Interviewer: The target is a pentatricopeptide repeat-containing protein from Rotaria sordida, possibly just one domain: MKKTFQLSDKLKQTQKNLESDPITFSCVLYSAAKMTHIDRCQEILNDLNSSTIHLDNHPILQINLINALGKCGDIITAQKIFDQITLRRATGIYNALMKGYIYAQTPLIALSIFDTIPKPDAMSYLICN

The starting binder is a nanobody, numbered sequentially rather than by an antibody scheme: QVQLVESGGGLVQSGDSLRLSCTASGRLSGNYLVGWYRQAPGKRRELVADIYNERGTNYADSVKGRFTISRDNTKDTVYLQMNSLKPEDTAVYYCNALRPGPFEEYWGKGTQVTVSS

Structure prediction before any mutation:
Amino acid sequence: MKKTFQLSDKLKQTQKNLESDPITFSCVLYSAAKMTHIDRCQEILNDLNSSTIHLDNHPILQINLINALGKCGDIITAQKIFDQITLRRATGIYNALMKGYIYAQTPLIALSIFDTIPKPDAMSYLICN
Amino acid sequence: QVQLVESGGGLVQSGDSLRLSCTASGRLSGNYLVGWYRQAPGKRRELVADIYNERGTNYADSVKGRFTISRDNTKDTVYLQMNSLKPEDTAVYYCNALRPGPFEEYWGKGTQVTVSS
Repeated sequence: MKKTFQLSDKLKQTQKNLESDPITFSCVLYSAAKMTHIDRCQEILNDLNSSTIHLDNHPILQINLINALGKCGDIITAQKIFDQITLRRATGIYNALMKGYIYAQTPLIALSIFDTIPKPDAMSYLICN
Repeated sequence: QVQLVESGGGLVQSGDSLRLSCTASGRLSGNYLVGWYRQAPGKRRELVADIYNERGTNYADSVKGRFTISRDNTKDTVYLQMNSLKPEDTAVYYCNALRPGPFEEYWGKGTQVTVSS
């Protein structure tokens, strides 16, 4: 939304330029998940929620966000974000959620999500087998 | 609309067995994943066991080999056979039914299981 980038937002944008676009958010989420930094994942989520980014337009960001939350032990938030995506979900987003449920030691929930994928891919089958 | 009713809880001694039942008051049509969760005082609710039609069963590590989940499709009932009970199994046990697409989730009101030393 353009109106969130007024004069005060320009100063914030200058300070946060590397972290305010969807590619930057994807990269920092990937790093935080790899290091299992729960606090850092929460900071990035808060920054993303206060941004103008609409998740529906950025499937790689969706994947990395859900994967980070699942790996950091917050499968409930990962499910809520999955449910909020209003455009057609890429298969990788289902795969990320399923991996989150595997990490949460609830593999039958992951299998039930697998059953809802319109076009499962090789990774989908690997996660649930 | 599905309502879940648990039964079979109670007070038992360590080493005893109990069988919990979860009966749906409405029909569980379709592919519902049904499971037992438990919550001990001061702890988070945790999955104990679940069953997904003929596709399989799953158990928490703490109950493997002691608990068995089963389903009687003719009665819309899921059972949890709990053998070799320990004091750490003391909790309120909740039945849950879940269908992920569209997402539908139902919880029972819970049944108390208390295992004394």

Where do they meet?

Designer: On a mostly helical patch, where the target's hydrophobic L108, I109 and L111 lie near its polar Q79, S112, D115 and T116. All structures and binding outcomes here are predictions, with no affinity measurements behind them. Each candidate is compared with the reference, the best design so far.

Interviewer: The binder's L98, in CDR3, rests against target I109. Is predicted binding worse or better with L98G?

Designer: Worse, and the model cannot place the binder reliably. Glycine probably sacrifices a hydrophobic contact and loosens the loop. The start remains the reference.

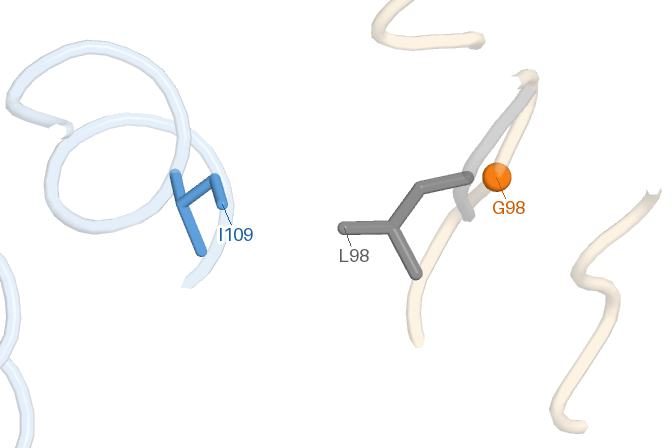
L98G overlaid on the reference pose beside I109, with the old side chain gray, the new orange and target residues blue. The close-ups each come from a single predicted structure, whose polar contacts are dashed; some don't hold up in repeat predictions, and the text doesn't count them.

Interviewer: In CDR3, P100 touches target S112 and T116, and F103 touches Q79; CDR1's G30 has no stable contact. Is modelled binding better after G30S/P100N/F103M, or not?

Designer: Better, yes, and this becomes the reference. N100 hydrogen-bonds to S112, M103 still meets Q79, and S30 stays uninvolved, while L98 loses I109. No single mutation can take the credit.

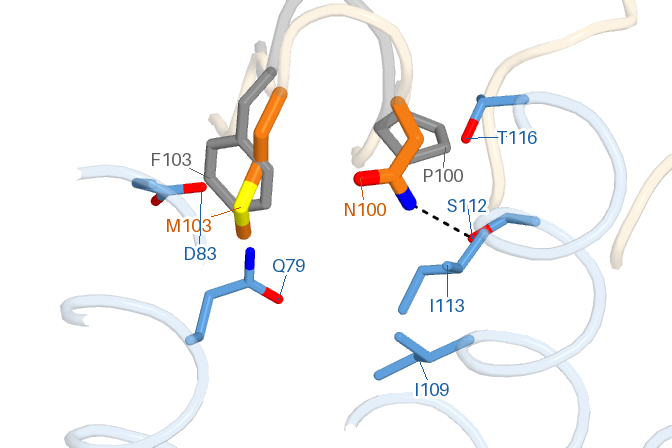
P100N and F103M with target Q79, S112 and T116.

Interviewer: CDR1's V34 has no lasting contact, CDR2's G56 grazes target L108, and CDR3's G101 grazes T116. Does V34M/G56R/G101V make the binder stickier in the model?

Designer: Yes, stickier, so all three carry forward. V101 nestles against F82, I113 and T116, R56 lies against L111, and M34 makes no steady contact. L98 regains I109 and N100 now hydrogen-bonds to Q79, although Y52 loses L108 and R55 loses both L111 and its salt bridge to D115. Replacing glycines plausibly buries more hydrophobic surface.

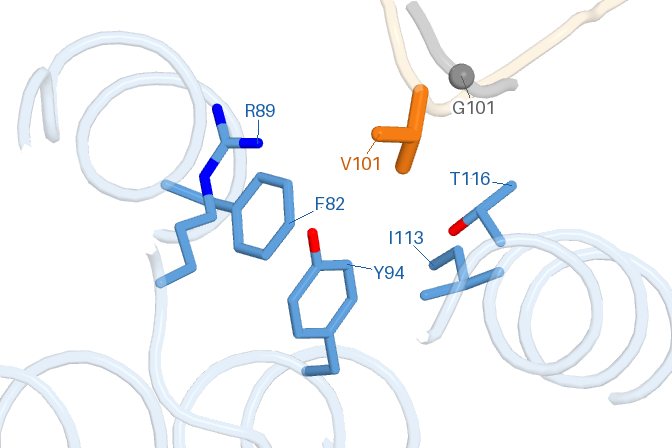
G101V with target F82, I113 and T116.

Interviewer: CDR1's L33 sits against target L108 and I109. Is predicted binding worse or better with L33F?

Designer: Much worse, with no dependable pose. The ring may be too bulky for that space. The reference stands.

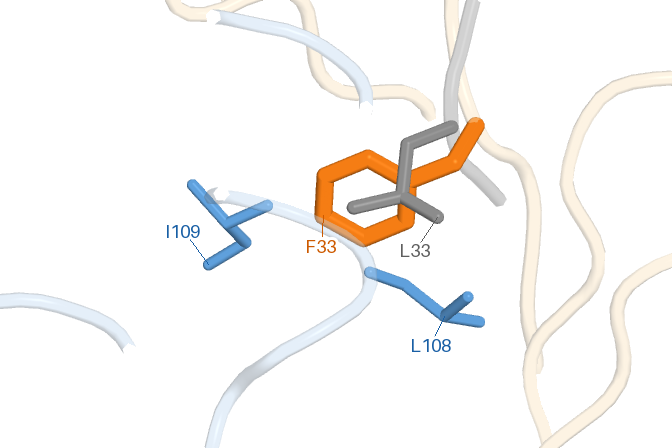
L33F with target L108 and I109.

Interviewer: CDR2's Y52 covers target L111, S112 and D115, hydrogen-bonding to the last. Is computed binding better after Y52D, or not?

Designer: It's worse, so tyrosine stays. D52 only brushes L108. Aspartate lacks the ring's broad surface, and D115 probably repels its negative charge.

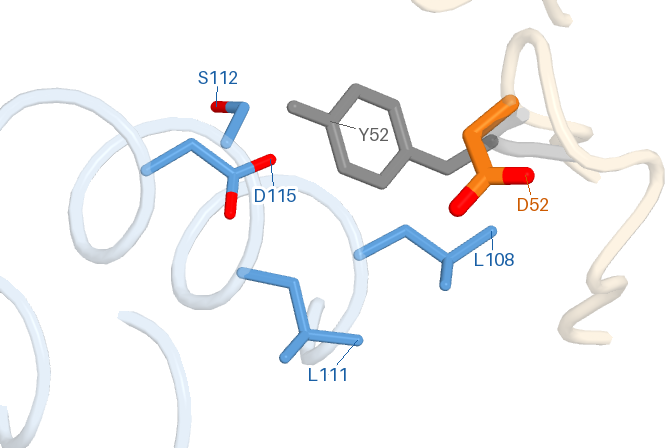
Y52D with target L108, L111, S112 and D115.

Interviewer: Does Y52F, at that same contact, make the modelled binder stickier?

Designer: No, less sticky, and it is dropped. F52 still covers L111, S112 and D115, but the hydrogen bond is gone. Only the hydroxyl differs, which suggests that bond matters.

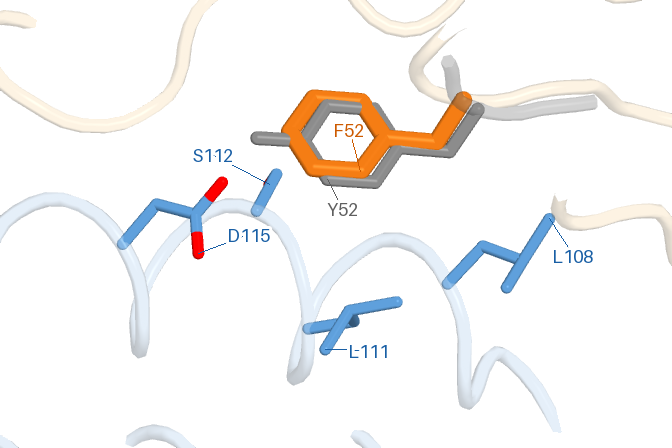
Y52F with target L108, L111, S112 and D115.

Interviewer: The binder's N100 currently hydrogen-bonds to target Q79 and touches I113. Is predicted binding worse or better with N100P, restoring the original residue?

Designer: Better, giving a new reference. P100 bonds to Q79 through its backbone while its ring meets I109, S112 and I113; R56 also reaches L108. Proline likely adds hydrophobic packing and steadies the loop. So the earlier gain involving asparagine may have come from the accompanying mutations.

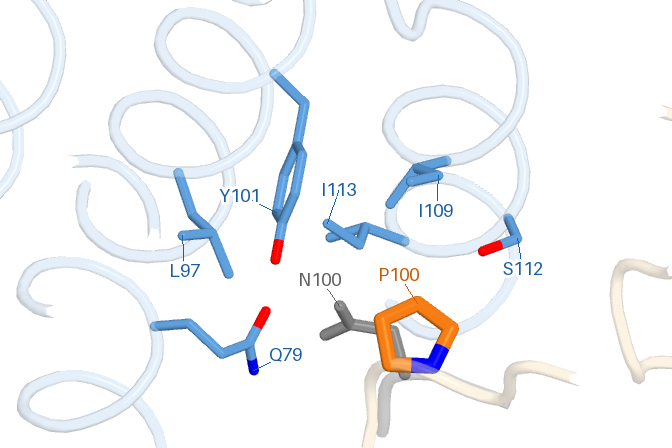
N100P with target Q79, I109, S112 and I113.

Interviewer: Y52 now touches target L108 too, CDR2's N58 meets P107 and L108, and P100 has those new contacts. Is modelled binding better after Y52W/N58T/P100E, or not?

Designer: It's far worse, without a reliable pose, so nothing is kept. Tryptophan may crowd the site, or glutamate may bring charge against the isoleucines, but the effects cannot be separated.

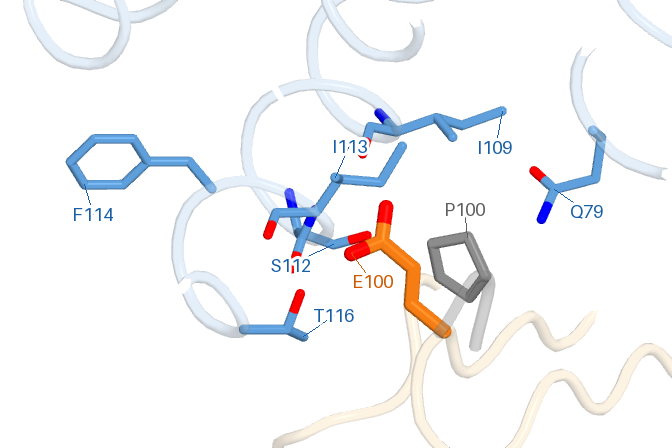
P100E overlaid on the reference pose, with target Q79, I109, S112 and I113.

Interviewer: CDR2's N53 has no steady partner, R56 leans on target L108 and L111, and V101 meets F82, I113 and T116. Does N53G/R56P/V101F make the binder stickier in the model?

Designer: No, far less sticky, with no trustworthy placement. Proline could distort CDR2, and phenylalanine could overfill valine's niche, though neither is tested alone. The reference holds.

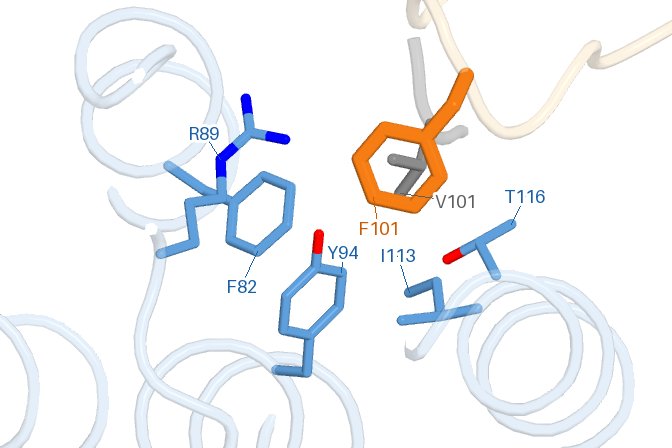
V101F overlaid on the reference pose, with target F82, I113 and T116.

Interviewer: Y52 spans target L108, L111, S112 and D115. Is predicted binding worse or better with Y52I?

Designer: Much worse, so tyrosine remains. I52 retains only S112, and R56 loses L108. Hydrophobicity alone seems insufficient: isoleucine has neither the ring's reach nor a hydroxyl for D115.

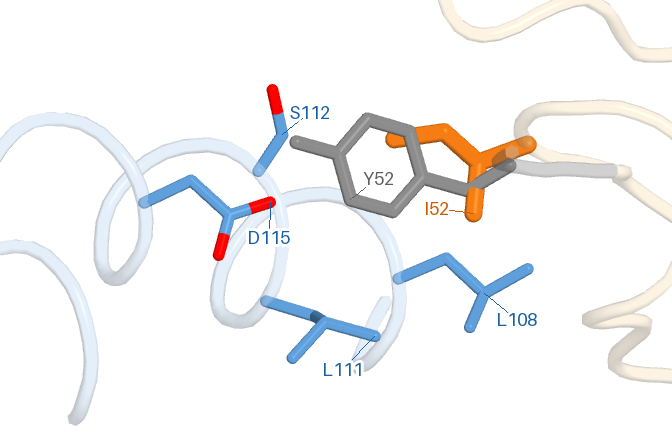
Y52I with target L108, L111, S112 and D115.

Interviewer: Take Y52 on that same patch, V101 against target F82, I113 and T116, and M103 against Q79. Is computed binding better after Y52K/V101A/M103L, or not?

Designer: It's far worse, and all three are discarded. K52 merely skims L108, S112 and D115, forming no salt bridge despite its positive charge. A101 keeps only F82, and R56 loses L108. L103 holds Q79 and adds a backbone hydrogen bond to D83, but the lost packing apparently outweighs that.

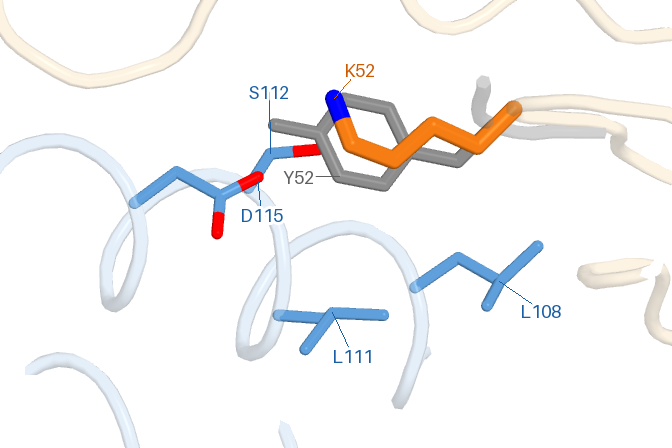
Y52K with target L108, L111, S112 and D115.

Interviewer: L33 still lies against target L108 and I109. Does L33I make the modelled binder stickier?

Designer: No, about equally sticky, so leucine stays. I33 keeps both contacts and adds S112, while R56 loses L108. This position seems to tolerate a same-sized aliphatic side chain, unlike the larger ring.

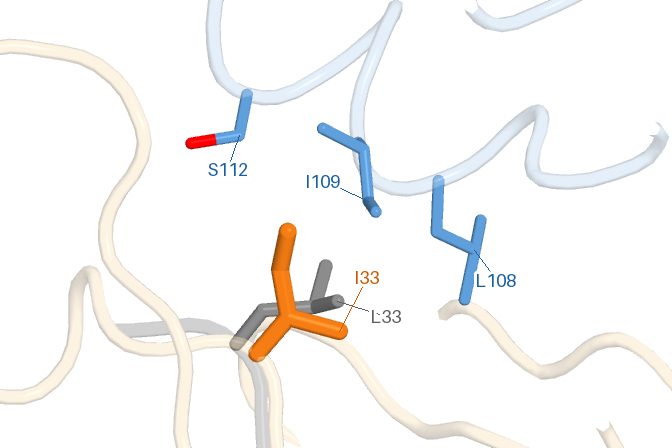
L33I with target L108, I109 and S112.

Interviewer: In CDR2, I51 and T57 only graze target L108, and N53 has no stable contact. Is predicted binding worse or better with I51V/N53T/T57I?

Designer: Much worse, with no convincing pose, so the reference is unchanged. Such faint contacts don't explain it; these residues may support the loop's shape.

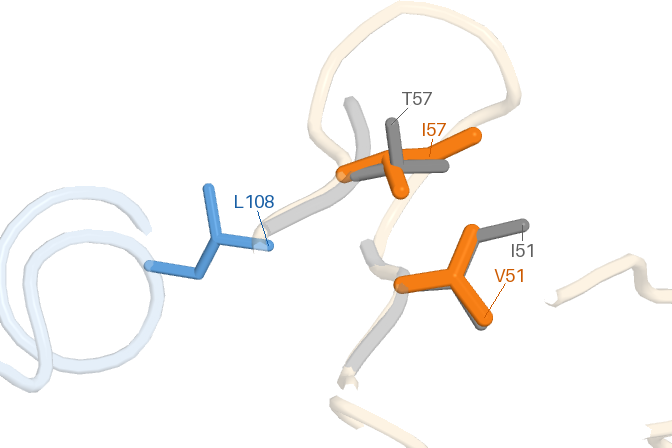
I51V and T57I overlaid on the reference pose, with target L108.

Interviewer: N53 and T57 are still peripheral, while N58 lies against target P107 and L108. Is modelled binding better after N53L/T57W/N58D, or not?

Designer: It's far worse, and none is kept. L53 just brushes D115, W57 just brushes L108, and D58 retains both partners. The contacts leave the drop unexplained, though new charge beside hydrophobic residues could contribute.

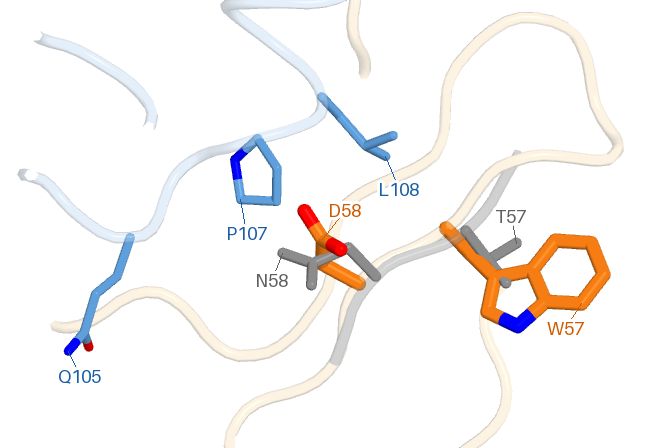
T57W and N58D with target Q105, P107 and L108.

Interviewer: CDR2's D50 touches target L108, Y52 bonds to D115, and P100 meets Q79, I109, S112 and I113. Does D50N/Y52F/P100L make the binder stickier in the model?

Designer: No, far less sticky, and no reliable pose emerges. Y52F alone already hurts an earlier reference, and losing proline's rigidity may compound that. D50N's share is unknown.

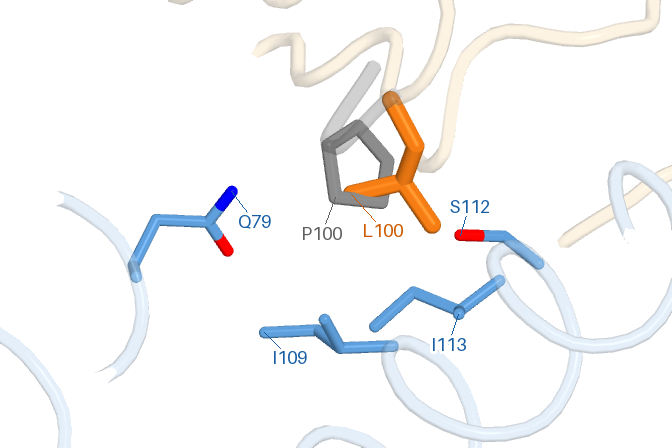
P100L overlaid on the reference pose, with target Q79, I109, S112 and I113.

Interviewer: Which design comes out best overall?

Designer: The reference established by N100P, which carries G30S/V34M/G56R/G101V/F103M relative to the start. Its predicted binding is far better, with moderate confidence in the interface. Its sequence is: QVQLVESGGGLVQSGDSLRLSCTASGRLSSNYLMGWYRQAPGKRRELVADIYNERRTNYADSVKGRFTISRDNTKDTVYLQMNSLKPEDTAVYYCNALRPVPMEEYWGKGTQVTVSS

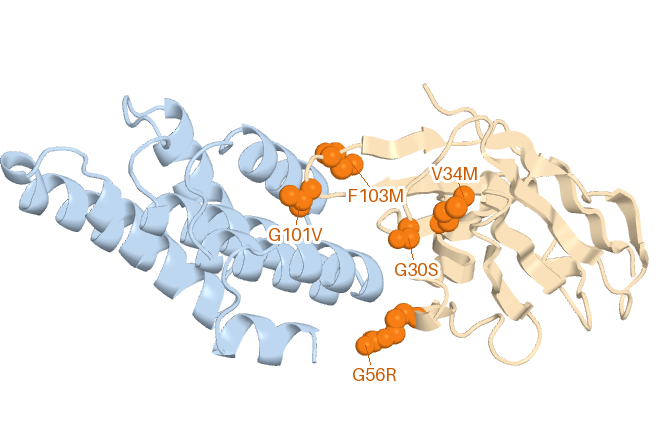
The final complex, with the target pale blue, the binder pale orange and side chains differing from the start as orange spheres.

Interviewer: What does this target want from a binder?

Designer: The predictions favor closely fitted cover for its hydrophobic helical surface, supported by hydrogen bonds to D115 and Q79. On the binder, that means tyrosine at 52 for both ring and hydroxyl, leucine or isoleucine at 33, leucine at 98 against target I109, and proline at 100 for packing and a backbone bond.

V101, R56 and M103 also line the favored interface, though they arrive in groups, so their individual worth is uncertain. D50 and N58 complete the cover around target L108.

The predictions argue against replacing Y52, putting a bulky ring at 33, or stripping 98 to glycine. More tentatively, they discourage resizing V101 or changing several CDR2 residues together, even those that scarcely reach the target.